A lysine on one strand of the streptococcal competence protein ComGF is the landmark of this site: a binder can pair with its charged tip and lie against its hydrocarbon stem. The binder here is a nanobody. Every structure and binding effect below is a computed prediction, and nothing has been measured.

Target sequence: MFAQQLRTELAESHLPKVVNNKLYVEKGKKSLAFGQYKSHDFRKTSQTGRGYQPMLFHLTTSKLTLEGERLHIHFKWESGLERIFIYDFQEKS

Starting nanobody: QVQLVESGGGLVQAGGSLRLSCAASRSISSIYTMGWYRQAPGKQRELVADIFSFGLIDYADSVKGRFTIARDNAKNTAYLQMNSLKPEDTAVYYCNALINLGGRLDLWGQGTQVTVSS

Backbone model:
Amino acid sequence: MFAQQLRTELAESHLPKVVNNKLYVEKGKKSLAFGQYKSHDFRKTSQTGRGYQPMLFHLTTSKLTLEGERLHIHFKWESGLERIFIYDFQEKS
Amino acid sequence: QVQLVESGGGLVQAGGSLRLSCAASRSISSIYTMGWYRQAPGKQRELVADIFSFGLIDYADSVKGRFTIARDNAKNTAYLQMNSLKPEDTAVYYCNALINLGGRLDLWGQGTQVTVSS
Repeated sequence: MFAQQLRTELAESHLPKVVNNKLYVEKGKKSLAFGQYKSHDFRKTSQTGRGYQPMLFHLTTSKLTLEGERLHIHFKWESGLERIFIYDFQEKS
Repeated sequence: QVQLVESGGGLVQAGGSLRLSCAASRSISSIYTMGWYRQAPGKQRELVADIFSFGLIDYADSVKGRFTIARDNAKNTAYLQMNSLKPEDTAVYYCNALINLGGRLDLWGQGTQVTVSS
């Protein structure tokens, strides 16, 4: 499954926001960020960008958009491969 | 039970300044973001500025460089300094607080009118 690790990391997260091409979520009591920094990988970090867990490698770009609580990420790899990742966040009411 | 208390609106000439403030009516331990949205007649409510508990700020492009948002987490209060105001900034400004209480809770202020005359 494409991006299975990323789907697993987004499970049980909520309150998504996209700012400066990075996704910010709350998961339990933690604030997490997901995105591409100066590297060719897509990373999970703390909200300040410290600490990291690489998720996807060898990217040229990743573009994040959020429509309501539906996340779209357009990944482009150095190989020229392109994929769209879509994730619907669960809302707790 | 929890209310947002807004202040600072009014009428100002173009080029002028206003400062908005928004305080939660009591302490809330988990305010994730605080900010302002605005709505002009006949338009949809749009983000103006938003500030996270950890200091990240998101400004609408139309206000960058003119508006500054700040947050005092100890007082559960946000401030919006609006400089170089233009007639197109005329709108009702609504304070918003997004709270993480194991689920999403949005609090909205009653709104304050900002009118910028030419």

Numbering runs sequentially along each chain and follows no antibody scheme. The lysine, target K17, forms a salt bridge with binder D50 and is flanked by binder T33 and F52. The nanobody's CDR2 loop also covers target V19 and Y24, while CDR1 and CDR3 meet at target L15. Each design is made from, and compared with, the best so far, called the reference, which is initially the starting nanobody.

## Design 1

What does L56->F + D58->I do to CDR2?

It brings a large predicted loss. In the reference, binder L56 rests against target V19 and Y24, and binder D58 also meets V19. The variant cannot be placed reliably on the target. Both new side chains are hydrophobic, so their shape may be the trouble, though neither change is tested alone.

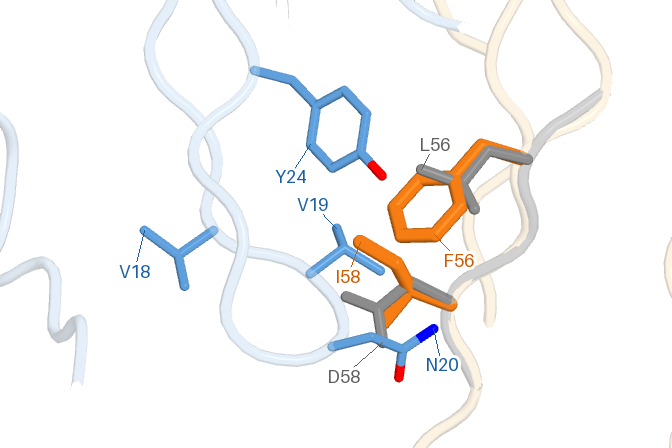
L56->F + D58->I is laid onto the reference pose near target V19 and Y24, with old side chains gray, new ones orange and target residues blue. Each close-up shows one of several predicted models, with close polar atoms joined by dashes; some don't hold up in repeat predictions, and the text doesn't count them.

## Design 2

How does F54->L + D58->Q + G103->K fare?

The result is a predicted loss. Binder F54 lies against target Y24 and Q47 in the reference, D58 touches target V19, and G103 has no lasting contact. Leucine may cover Y24 less well than a ring does, but the variant has no dependable pose in which to check that.

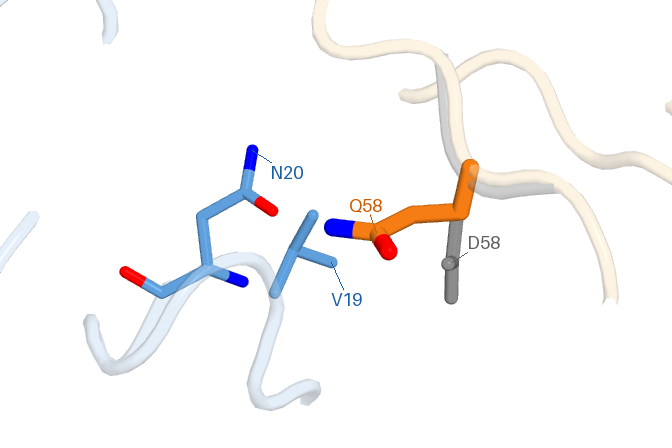
D58->Q is laid onto the reference pose beside target V19 and N20.

## Design 3

What follows from S30->H + D58->N?

This pair gives a predicted gain. Binder position 30 has no lasting contact before or after, and N58 sits against target V19 as the aspartate did. Elsewhere, binder Y32 acquires a hydrogen bond to the backbone of target Y24. Asparagine keeps roughly the shape of aspartate without its charge, which may suit a nonpolar neighbour, although the credit cannot be divided. Both changes carry forward into the new reference.

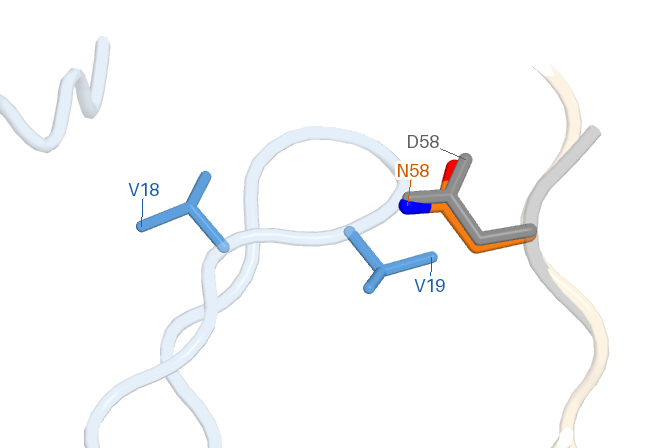
D58->N is shown with target V18 and V19.

## Design 4

Does Y32->F + N100->R help or hurt?

The pair comes out as a predicted loss. Binder F32 still touches target L15 and E26 and also lies against Y24 and V25, but the hydrogen bond to the Y24 backbone is gone. At binder position 100, arginine keeps the contact with target L15 and exchanges a hydrogen bond to E26 for one to H14. The new contacts may not repay the lost bonds in this combination.

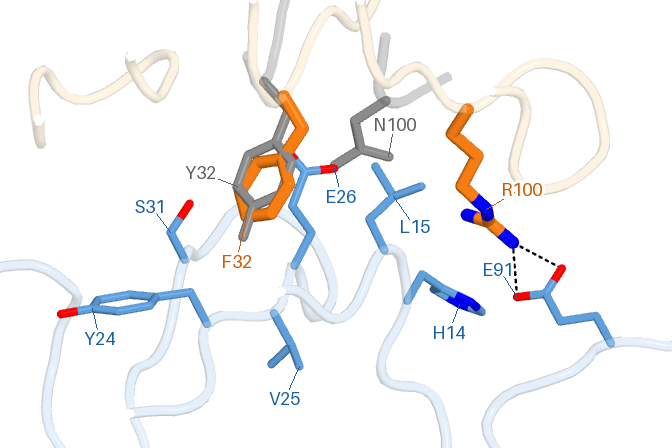
Y32->F + N100->R appears among target H14, L15, Y24, V25 and E26.

## Design 5

What is the effect of F54->V + I57->K + G103->Y?

A loss is predicted. Binder F54 spans target Y24, S31 and Q47, whereas V54 reaches only Q47 and T48. Binder K57 gives up a faint touch on target V19, and position 103 stays out of steady contact.

The nanobody also shifts. Its F52 leaves target K17 and V19, and its Y32 loses the backbone bond. New hydrogen bonds form from binder Y32 to target E26 and Q47, and from binder T33 to target K17, but they apparently cannot replace the aromatic packing.

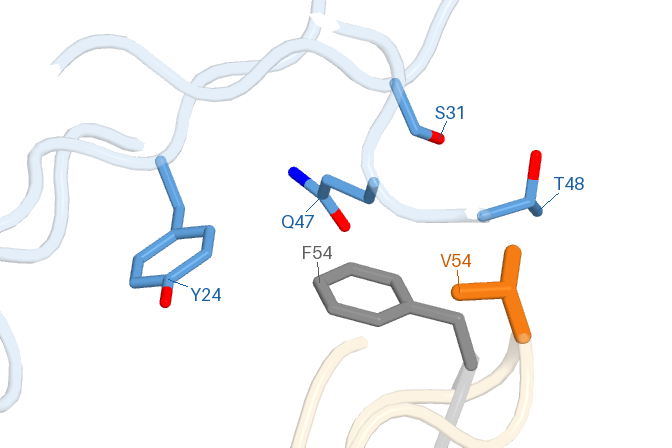
F54->V is shown with target Y24, S31, Q47 and T48.

## Design 6

Where does T33->S + L56->V + G102->V lead?

It leads to a large predicted loss, with no trustworthy placement on the target. In the reference, binder T33 leans on target K17, L56 spans target V19 and Y24, and G102 grazes target H14 and K92. Trimming a carbon from both T33 and L56 may loosen the packing, while valine in place of glycine could restrict CDR3.

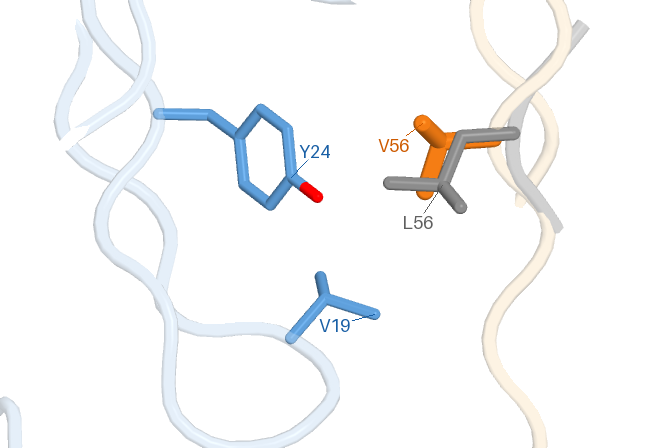
L56->V is overlaid on the reference pose next to target V19 and Y24.

## Design 7

What happens with Y32->L + T33->S + L56->K?

The predicted loss is large, and the binding position becomes uncertain. The changes remove the binder tyrosine that touches target L15 and E26 and bonds to the Y24 backbone, shrink the side chain against target K17, and put a charge beside target V19 and Y24. Any of these could contribute.

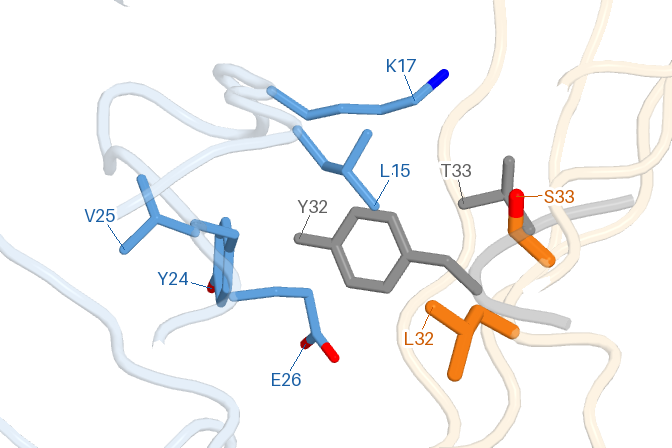
Y32->L + T33->S is laid onto the reference pose near target L15, K17, Y24 and E26.

## Design 8

How does Y32->F + L56->K compare with the reference?

It shows a large predicted loss and yields no reliable pose. Phenylalanine keeps the ring that meets target L15 and E26 but lacks tyrosine's hydroxyl. Design 4 holds a pose with that same change, so suspicion falls on the lysine, which replaces the leucine covering target V19 and Y24.

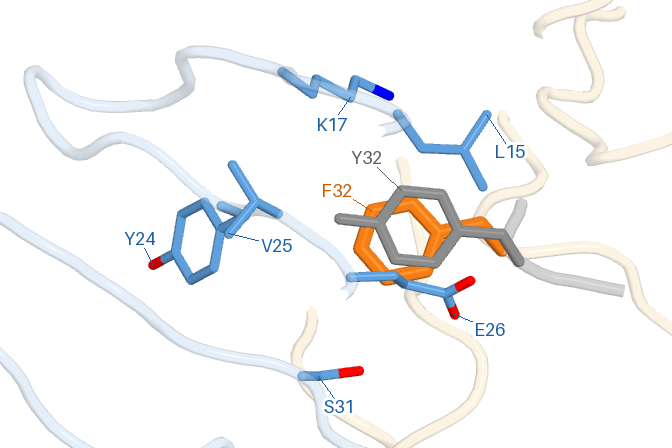
Y32->F is shown with target L15, K17, Y24 and E26.

## Design 9

What comes of I28->V + L56->K?

A large loss is predicted here too. Binder I28 makes no regular contact in the reference, and valine is a mild substitute, so L56->K is the likelier cause. The variant's own contacts cannot be read with confidence, but burying a lysine against target V19 and Y24 would strip water from its charge without supplying an opposite one.

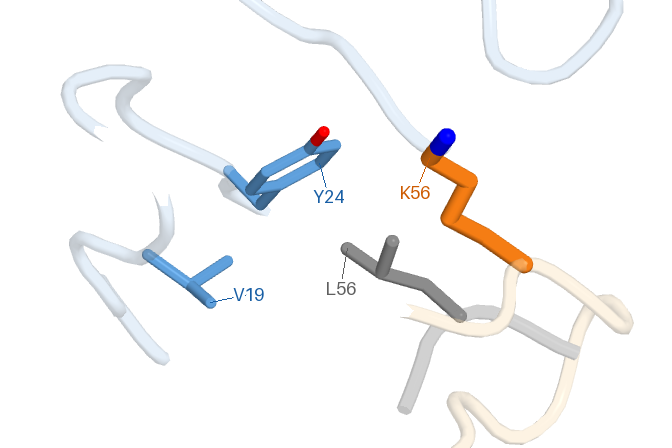
L56->K appears beside target V19 and Y24.

## Design 10

What does Y32->H + G102->S do?

It produces a large predicted loss, leaving the pose unresolved. Histidine is shorter and more polar than tyrosine, and may reproduce neither its packing against target L15 and E26 nor its bond to the Y24 backbone. Binder G102 only brushes target H14 and K92, but its flexibility could matter to the loop.

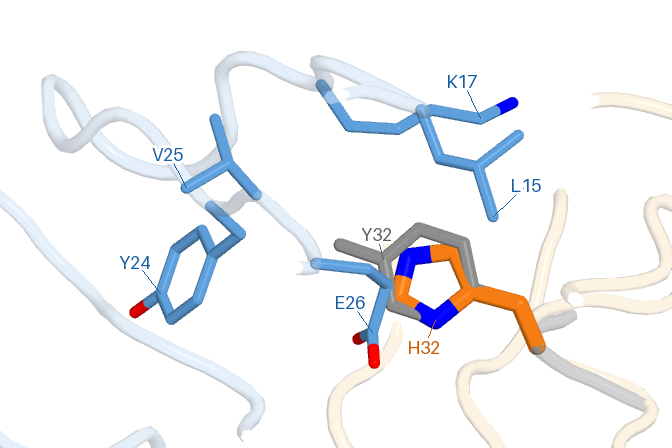
Y32->H is shown among target L15, K17, Y24, V25 and E26.

## Design 11

How does T33->S + L56->K turn out?

The outcome is a large predicted loss, again without a credible pose. Serine lacks a methyl group that binder T33 can offer target K17, and lysine replaces the nonpolar contact with target V19 and Y24. L56->K has now fared badly with varied partners, which strengthens the inference that a charge is unwelcome there.

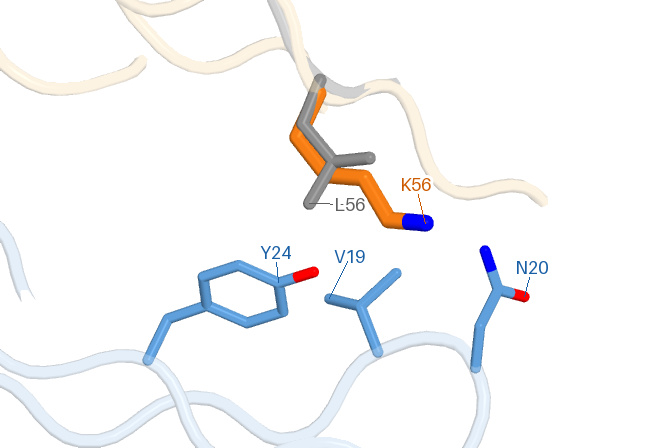
L56->K is overlaid on the reference pose with target V19, N20 and Y24.

## Design 12

What results from F52->N + F54->L + N100->E?

Together they cause a large predicted loss. In the reference, binder F52 covers target K17, V19 and Y24, F54 covers target Y24, S31 and Q47, and N100 hydrogen-bonds to target E26. The variant cannot be positioned with confidence. Losing both rings probably removes much of the packing, and glutamate may repel E26.

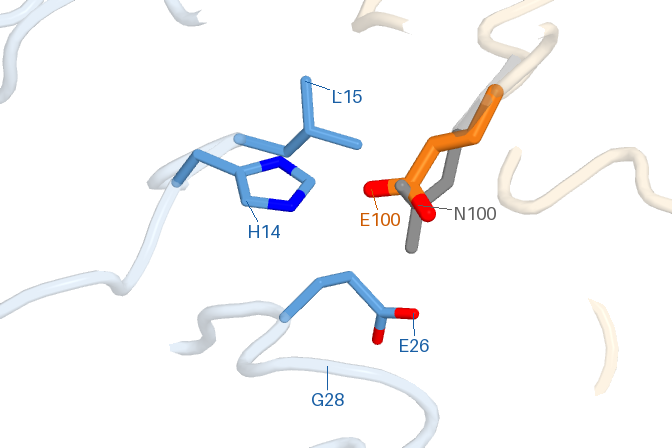
N100->E is laid onto the reference pose near target H14, L15 and E26.

## Design 13

Does Y32->D + L98->N + G102->S help or hurt?

The prediction is a large loss, with no settled pose. Binder Y32 and L98 both lie against target L15 in the reference, and polar replacements may leave that leucine poorly covered. Aspartate also brings a negative charge near target E26. The share of G102->S, at the rim by target H14 and K92, is unknown.

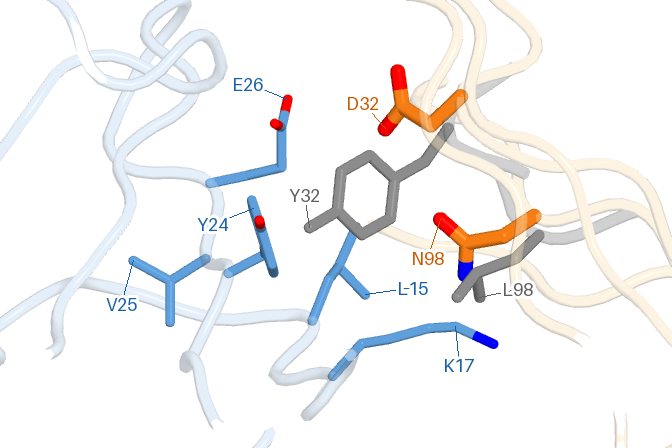
Y32->D + L98->N is overlaid on the reference pose by target L15, K17, Y24 and E26.

## Design 14

What is the effect of T33->S + N100->R?

It amounts to a large predicted loss. The reference has binder T33 against target K17, and binder N100 against target L15 and bonded to E26, while the variant gives no dependable contacts. Since R100 is compatible with a pose in design 4, threonine's methyl group may matter, though this pair does not isolate it.

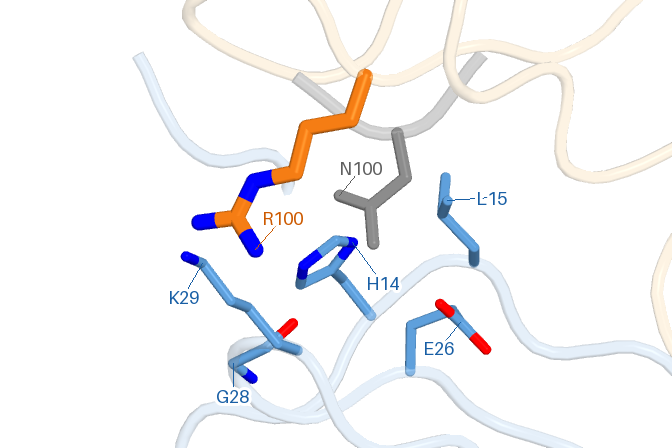
N100->R is laid onto the reference pose beside target H14, L15 and E26.

## Design 15

How does Y32->F + L101->E fare?

This is a predicted loss. Binder F32 touches target L15, Y24 and E26 without the backbone hydrogen bond, and position 101 has no lasting contact in either form. Binder H30 gains a hydrogen bond to target E26, and T33 one to target K17. CDR2 loosens, however: F52 parts from target K17, F54 from Y24 and L56 from V19. As in design 5, added hydrogen bonds seem not to make up for lost packing.

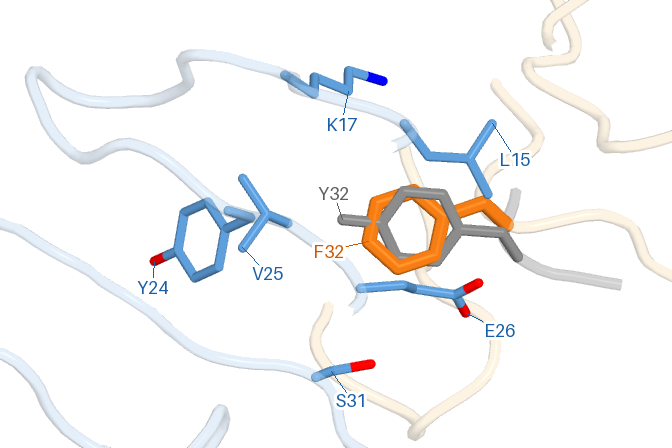
Y32->F appears with target L15, K17, Y24 and E26.

## Design 16

What follows from Y32->S + I57->L + N100->R?

The combination gives a predicted gain and becomes the reference. Binder S32 gives up tyrosine's packing and backbone bond and instead hydrogen-bonds to target E26, as binder H30 now does. Binder R100 trades the bond to E26 for one to target H14, lying against H14 and L15. Position 57 still only grazes target V19.

N100->R also appears in the losses of designs 4 and 14, so its value seems to depend on its company. One reading is that S32 and H30 take over E26, letting arginine engage H14 without leaving the glutamate unpartnered. No single change can be credited.

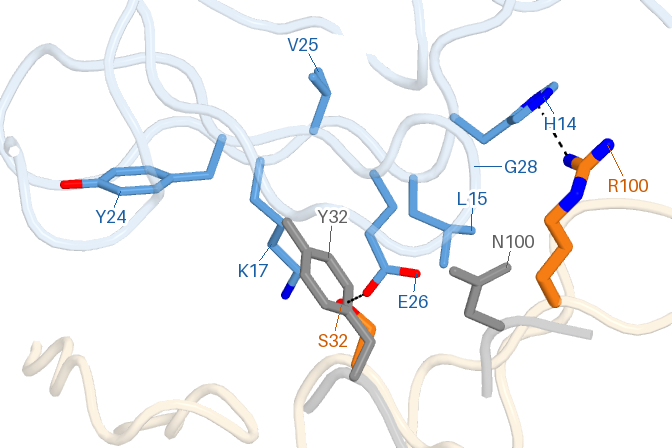
Y32->S + N100->R is shown among target H14, L15, Y24 and E26.

## What this target wants

Design 16 is the best overall. It carries S30->H + Y32->S + I57->L + D58->N + N100->R and shows a large predicted gain over the start, with an interface modelled at moderate confidence.

Final nanobody: QVQLVESGGGLVQAGGSLRLSCAASRSISHISTMGWYRQAPGKQRELVADIFSFGLLNYADSVKGRFTIARDNAKNTAYLQMNSLKPEDTAVYYCNALIRLGGRLDLWGQGTQVTVSS

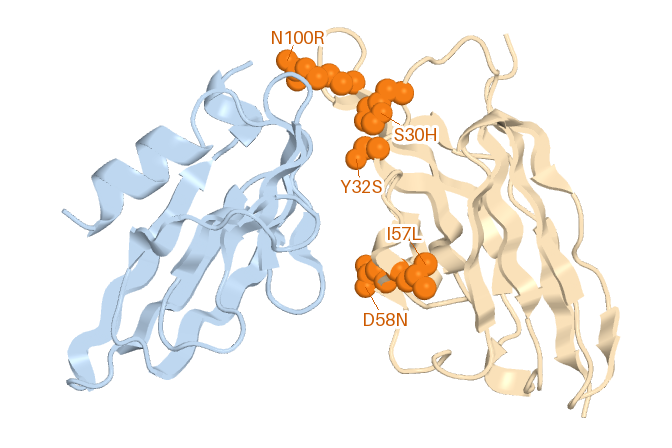
The whole final complex has the target in pale blue and the binder in pale orange, with side chains that differ from the start as orange spheres.

The predictions favor a hydrophobic CDR2 face over target V19 and Y24: aromatic rings at binder 52 and 54, leucine at 56 and a small neutral amide at 58. Around target K17, they favor keeping binder T33 alongside F52. The salt bridges from binder D50 to target K17 and from binder R104 to target E69 are present at both start and finish, though no design tests them.

On the other side of the site, the predictions favor covering target L15 with binder L98 and the long side chains of R100 and R104. They also favor hydrogen-bond donors taken as a set: binder H30 and S32 for target E26, with R100 for target H14.

Because every design combines changes, the cautions are inferences. The strongest is against lysine at binder 56, where phenylalanine and valine also accompany large predicted losses. The predictions likewise disfavor removing the CDR2 rings, trimming T33 to serine, replacing G102, placing acidic side chains near target E26, and using phenylalanine, leucine or histidine at binder 32.